Point mutants of a nanobody against a Trichinella FLYWCH-type domain-containing protein

The target is a FLYWCH-type domain-containing protein from Trichinella, or possibly one domain of it.

Target sequence: MADNLHLVLNNRNNYNLVYEGRVHFLKHTNFEEKQWVCSHVRSGCRGTVYTNLEVSTVSRTEPHAETCTADDSVLYKIEKRNTLKRRAGEETKPVPQIYREESSIASTNVETAGQFPPFKTVKSAMYRSRAKRFS

Starting nanobody, numbered sequentially along the chain: EVQLVESGGGLVQPGGSLTLSCAASGSSIIGYLVAWYRQAPGKKRELVAGINTRRITKYMDSVKGRFTISRDNAKNSVYLQMNSLRAEDTAVYYCAAEPQGPRLIGVRYWGQGTLVTVSS

In silico complex, binder last:
């Protein structure tokens, strides 16, 4: 039942929920459930997922806007982006070498080979993570 | 990170009163939802009462008007005042705390429980 629920860290170390190819922000926690709203809420998407407190089951949903397209690879992309950022902040290797290593691992799997984030899209985040070591 | 210790349980006659306390240590509970749950033998654990960071409360239907939850953030404690106790209130009562914000998800801290027995 919980196979479609995934918690991922964002840039501020807050958890977001990935559900059915879409990213959601925590809006509210009450005593029985958590309300998660679509990451595109500022663009008018009213998609909402309600989960139990443990984030193991979905109790109900509200539909996403028709223009809010699901991306079945979004979880993979976020997880790889987070791995790249973590390694950049923890290791002393040059950032391009870290990227090459992770990209090389991804290329050995047919399902993921085309979905690994391009260096251009993660470069700034990796260097920002590296810079935090020294501040 | 937060440790919770319940106290105040005991044996009481029907119609009597008890005050349960949930003392927190290790971290402040200011940013936490805190709730009392209970579990009678052979039954599932059920939510009794809860109080959020803004002191908004919730009660299960069978305890409304009889039980009152409150929090004292300065003493890092939450209380459950139980009045007009009935035999069906007999259970082990647990205090639980869950962070309200998105920095910690799926993390809920539990106390060890305190036994309440309502018996003539």
């Amino acid at each position: 039942m919980a196979d479609n629920l995934h918690l991922v860290l964002n840039n501020r170390n807050n958890y977001n929920l990935v559900y059915e190819g879409r990213v959601h922000f925590l809006k509210h926690t009450n005593f029985e459930e958590k309300q998660w709203v679509c990451s595109h809420v500022r663009s008018g998407c009213r998609g909402t997922v309600y989960t139990n407190l443990e984030v193991s089951t979905v109790s109900r949903t509200e539909p996403h806007a028709e223009t809010c397209t699901a991306d079945d690879s979004v979880l993979y992309k976020i997880e790889k982006r987070n791995t790249l950022k973590r390694r950049a902040g923890e290791e002393t290797k040059p950032v391009p070498q870290i990227y090459r290593e992770e990209s090389s691992i991804a290329s050995t799997n047919v399902e993921t080979a085309g979905q690994f984030p391009p260096f251009k899209t993660v470069k700034s985040a990796m260097y920002r993570s590296r810079a935090k070591r020294f501040s | 990170e937060v440790q919770l210790v319940e106290s105040g349980g005991g044996l009481v006659q029907p119609g009597g009163s008890l005050t349960l306390s949930c003392a927190a240590s290790g971290s402040s509970i200011i940013g936490y939802l805190v709730a009392w749950y209970r579990q009678a033998p052979g039954k599932k654990r059920e939510l009794v009462a809860g109080i959020n960071t803004r002191r908004i409360t919730k009660y299960m239907d069978s305890v409304k008007g009889r039980f009152t939850i409150s929090r004292d953030n300065a003493k890092n404690s939450v209380y459950l005042q139980m009045n007009s106790l009935r035999a069906e209130d007999t259970a082990v009562y647990y205090c639980a705390a869950e962070p309200q914000g998105p920095r910690l998800i799926g993390v809920r801290y539990w106390g060890q429980g305190t036994l309440v027995t309502v018996s003539s």

All structures here, and the direction of every change in binding, come from computation and have not been checked by experiment.

The first mutant is R103T, with the starting nanobody as the template. The binder's Arg103, in CDR3, hydrogen bonds to the backbone of target Arg12. Predicted affinity falls. No reliable bound structure emerges, but threonine is probably too short to reach the same backbone.

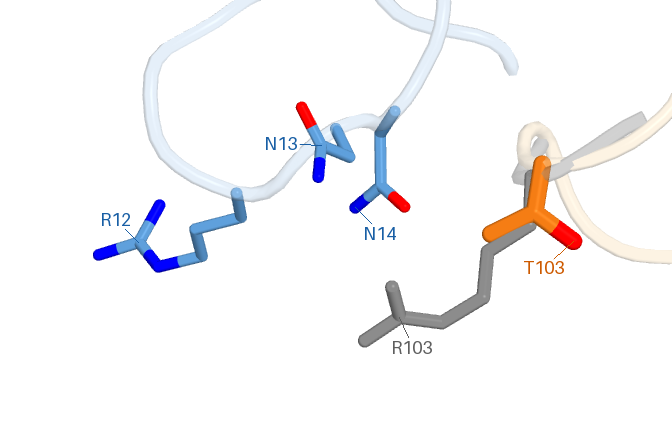
R103T near target Arg12, Asn13 and Asn14, with the old side chain in gray, the new one in orange and target residues in blue. These views use one predicted model apiece and draw its polar contacts as dashes; the description keeps to bonds found in a majority of the models.

I105E changes a CDR3 isoleucine that rests against target Leu7, Tyr15, Lys34, Trp36 and Val55. The mutation is predicted to destabilize the complex severely, and the binder cannot be placed with confidence. That patch is mostly nonpolar, so a carboxylate would likely pay heavily for shedding its water, even with Lys34 nearby.

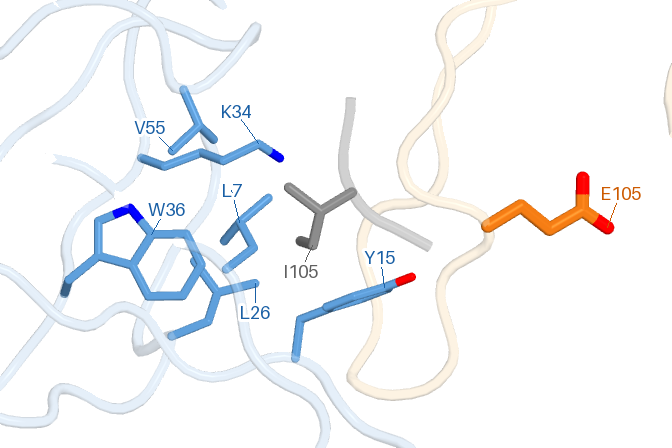
I105E overlaid on the template's pose, with target Leu7, Tyr15, Lys34, Trp36 and Val55.

R103W puts tryptophan in place of the arginine that bonds to the target's Arg12 backbone. This is a much poorer predicted binder, with no dependable pose. The rigid indole presumably cannot reproduce arginine's hydrogen bond, and its bulk may be hard to accommodate.

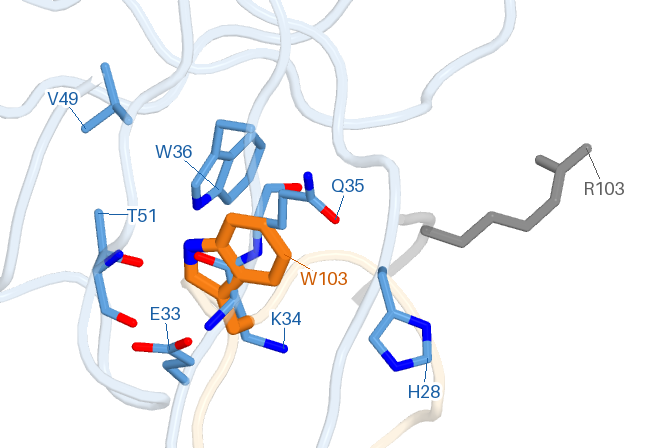
R103W overlaid on the template's pose, with target residues including His28, Lys34 and Trp36.

In CDR1, V34F enlarges a binder valine that only grazes target Phe31. The change is computed to be unfavorable and leaves the binding geometry uncertain. Direct contacts explain little here. This position usually points into the nanobody's core, where a phenyl ring could disturb the loop.

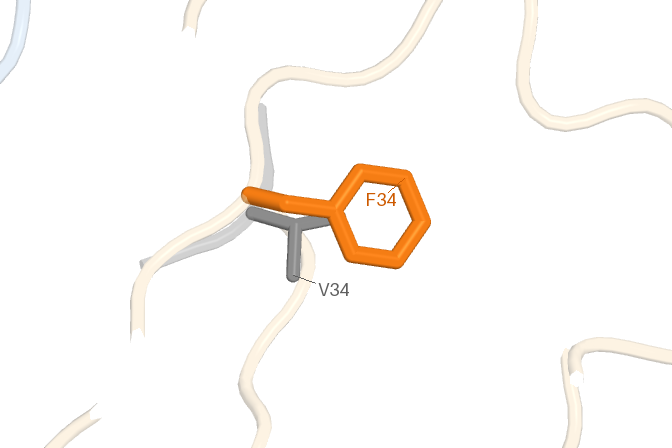
V34F in the binder, with no target residue close enough to be drawn.

G50N adds a side chain to a CDR2 glycine in marginal contact with target Phe31. Predicted affinity falls sharply. Without a trustworthy pose the reason is a guess, but asparagine may intrude on the space that Phe31 occupies beside the binder's Leu33 and Lys58.

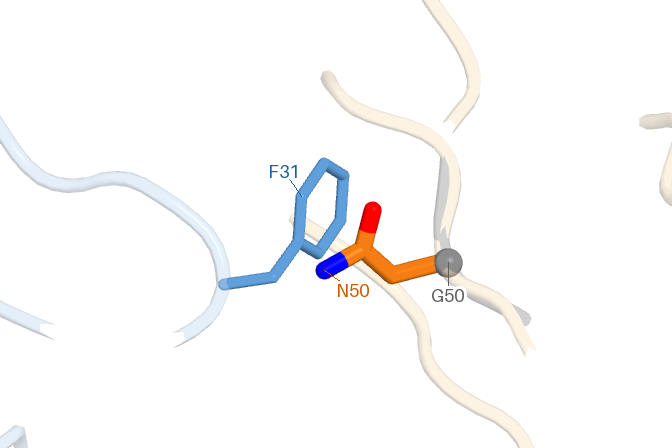
G50N overlaid on the template's pose, beside target Phe31.

I105K returns to the isoleucine lying against target Leu7, Tyr15, Lys34, Trp36 and Val55. It is expected to reduce affinity, though less than glutamate does, and again gives no convincing pose. The patch seems to disfavor either charge, with lysine's longer hydrocarbon stem perhaps softening the penalty.

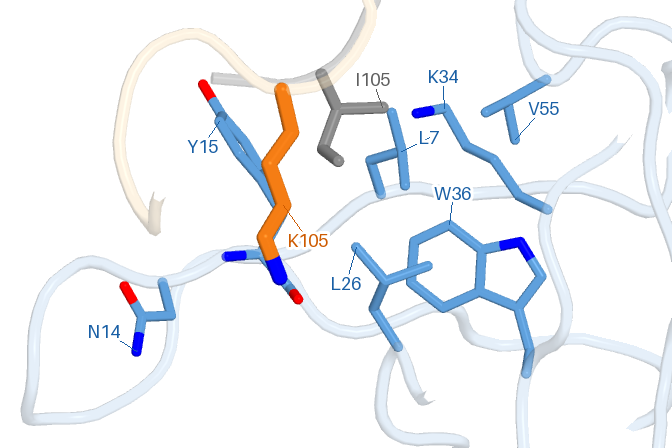
I105K overlaid on the template's pose, with target Leu7, Tyr15, Lys34, Trp36 and Val55.

Q100E alters a CDR3 glutamine that makes a backbone hydrogen bond to target Thr29. The mutation is predicted to stabilize the complex, and this mutant becomes the template. Glu100 keeps the same bond, so the contacts do not explain the gain. One possibility is that a negative charge suits this target, which is rich in lysine and arginine.

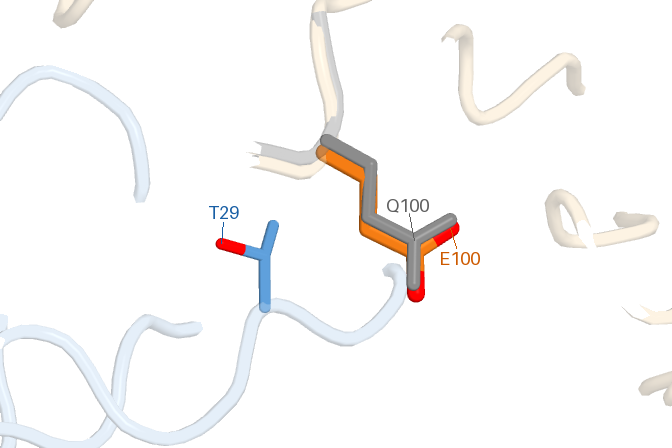
Q100E beside target Thr29.

On the new template, E100R replaces that glutamate, with its backbone bond to target Thr29. The result is computed to be strongly unfavorable, so Glu100 stays. There is no reliable structure to inspect, but the order of glutamate, then glutamine, then arginine fits an electrostatic preference. Arginine's size may add to the cost.

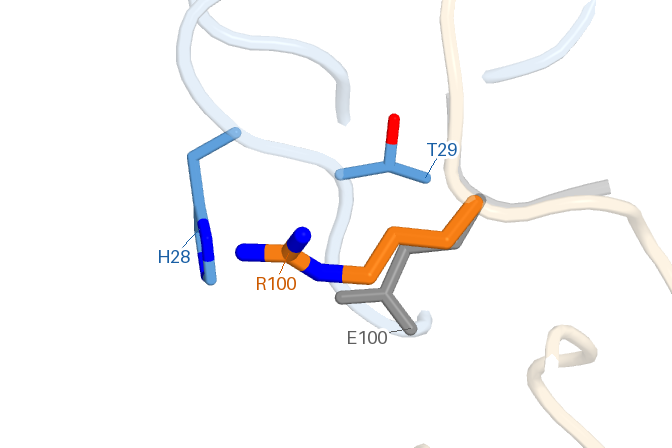
E100R with target His28 and Thr29.

P102H changes the CDR3 proline that nestles against target Asn14 and Leu26 and shares a backbone-to-backbone hydrogen bond with Tyr15. It is expected to reduce affinity greatly, and no well-defined complex is obtained. Proline likely both fits the surface and holds the loop in shape for that bond, whereas histidine is larger and leaves the backbone freer.

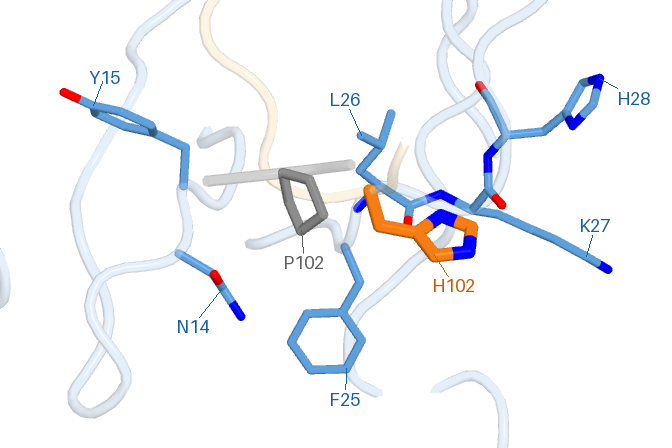
P102H overlaid on the template's pose, with target residues including Asn14, Tyr15 and Leu26.

R103M swaps methionine for the arginine that reaches the backbone of target Arg12. Predicted affinity falls steeply, and the pose is unresolved. Methionine is long and flexible, but its side chain donates no hydrogen bond. Taken with threonine and tryptophan, this suggests that the guanidinium group matters more than size alone.

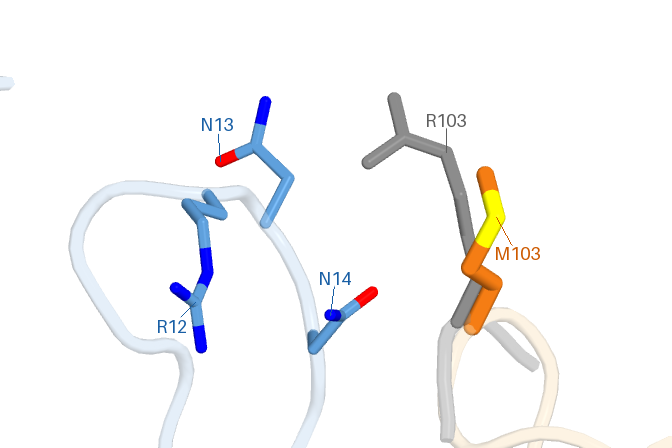
R103M near target Arg12, Asn13 and Asn14.

I105V removes one carbon from the side chain that contacts target Leu7, Tyr15, Lys34, Trp36 and Val55. This is a better predicted binder and takes over as the template. Val105 gives up Val55 but keeps the other contacts, while the binder's Arg108 gains a salt bridge to target Glu54. Unlike the charged replacements, valine preserves the nonpolar match, and its smaller size may let CDR3 settle so that the bridge can form.

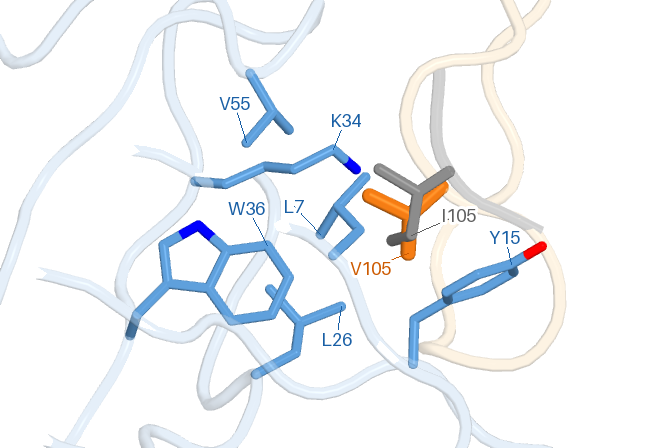
I105V with target Leu7, Tyr15, Leu26, Lys34, Trp36 and Val55.

P99H replaces a CDR3 proline that only brushes target Thr29 and Lys34. Predicted affinity is essentially unchanged, and the template keeps proline. His99 makes just a glancing contact with Lys34, so neither side chain appears to contribute much directly.

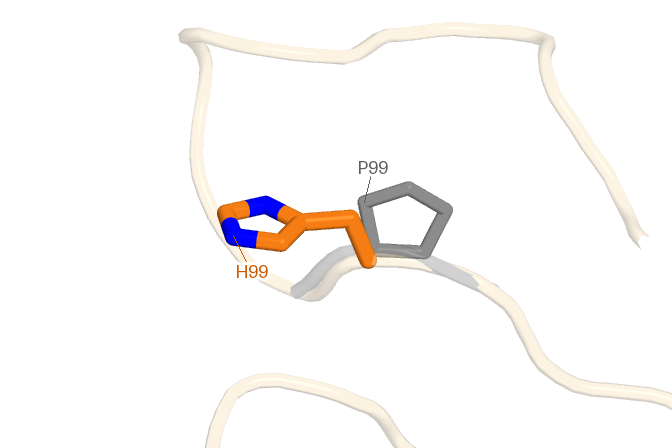
P99H in the binder, with no target residue close enough to be drawn.

G106Y puts an aromatic ring on a CDR3 glycine that skims target Lys34, Leu53, Glu54 and Val55. The mutation is predicted to destabilize the complex badly, with no clear binding mode remaining. The loop probably runs too close to the target for tyrosine to fit, or needs a backbone shape that glycine adopts most easily.

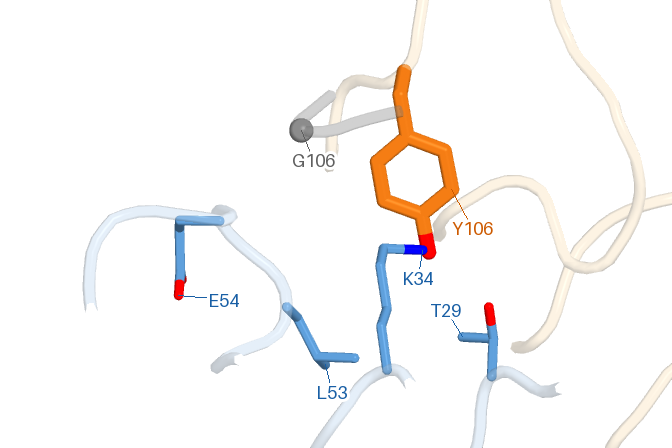
G106Y overlaid on the template's pose, with target Thr29, Lys34, Leu53 and Glu54.

In CDR2, I51Y changes an isoleucine that has little contact with target Phe31. The mutant is a poorer predicted binder. Tyr51 engages Phe31 just as faintly, so the contacts give no explanation. The larger ring may upset the nanobody's own packing.

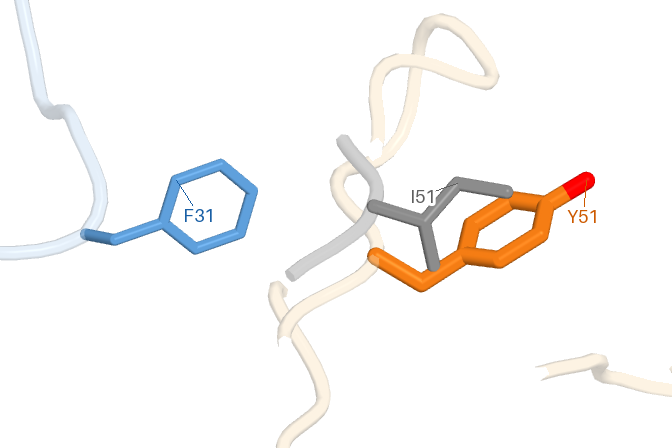
I51Y near target Phe31.

E98V replaces the CDR3 glutamate that forms a salt bridge with target Lys34. It is expected to enhance affinity and is carried into the template. Val98 sits against target Leu53, the binder's Pro99 gains a backbone hydrogen bond to target Lys34, and its Arg108 now also lies against target Glu54. Lys34 loses both the salt bridge and its packing with binder Val105. The nonpolar contact and the adjustments along the loop apparently outweigh those losses, perhaps because an exposed salt bridge is often worth little in water.

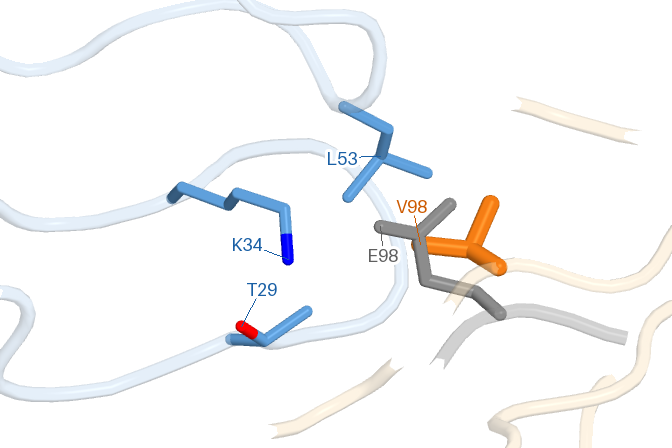
E98V with target Thr29, Lys34 and Leu53.

V107K alters a CDR3 valine at the fringe of target Leu53 and Glu54. Predicted affinity falls. Lys107 only grazes Glu54 and forms no salt bridge with it, so the mutation may simply add an unpaired positive charge near an already basic target.

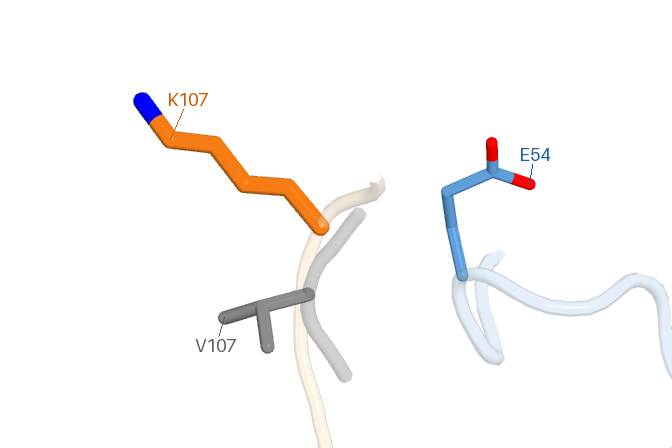
V107K beside target Glu54.

K58T shortens the CDR2 lysine that leans on target Phe31 and forms a salt bridge with Glu32. The change is computed to be roughly neutral, and the template retains lysine. Thr58 keeps the Phe31 contact without the bridge, while the binder's Arg103 gains a hydrogen bond to the backbone of target Asn13. Either the bridge adds little or the new bond makes up for it.

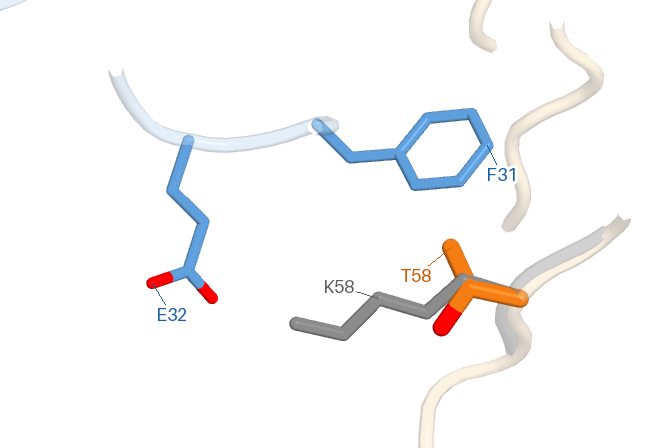
K58T with target Phe31 and Glu32.

The best design overall carries E98V, Q100E and I105V, all in CDR3. It is a far better predicted binder than the starting nanobody, and its interface is modelled with confidence.

Final sequence: EVQLVESGGGLVQPGGSLTLSCAASGSSIIGYLVAWYRQAPGKKRELVAGINTRRITKYMDSVKGRFTISRDNAKNSVYLQMNSLRAEDTAVYYCAAVPEGPRLVGVRYWGQGTLVTVSS

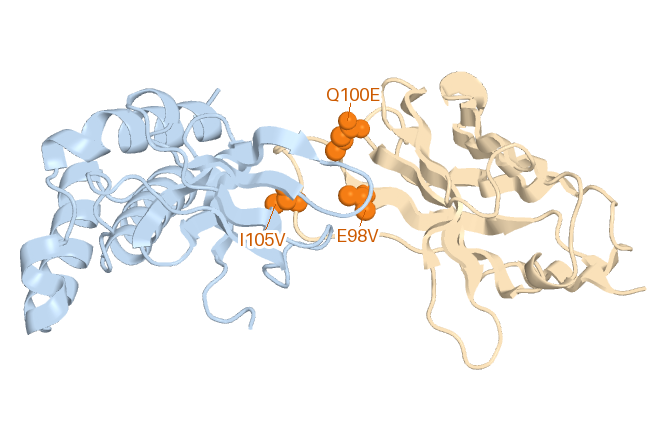
The whole final complex, with the target in pale blue, the binder in pale orange and side chains that differ from the start as orange spheres.

For this target, the predictions favor an interface carried mainly by CDR3, with compact nonpolar side chains at the packing sites. The binder's Val105 meets target Leu7, Tyr15 and Trp36, its Val98 meets Leu53, and its Pro102 meets Asn14 and Leu26. Backbone hydrogen bonds from binder positions 99, 100 and 102 tie the loop to target Lys34, Thr29 and Tyr15, respectively. Outside CDR3, the binder's Leu33, Asn52 and Lys58 gather around target Phe31.

The preferred charge depends on the binder position. Glutamate is favored at 100, and Arg108 pairs with target Glu54. Arginine also outperforms every replacement tried at 103, although its bond to target Arg12 is not among the final design's contacts. The salt bridges from 98 and 58 appear dispensable, and position 99 tolerates histidine. In the binder, the predictions argue against either charge at 105, a positive charge at 100 or 107, histidine in place of Pro102, aromatic rings at 34 or 51, and added bulk at Gly50 or Gly106.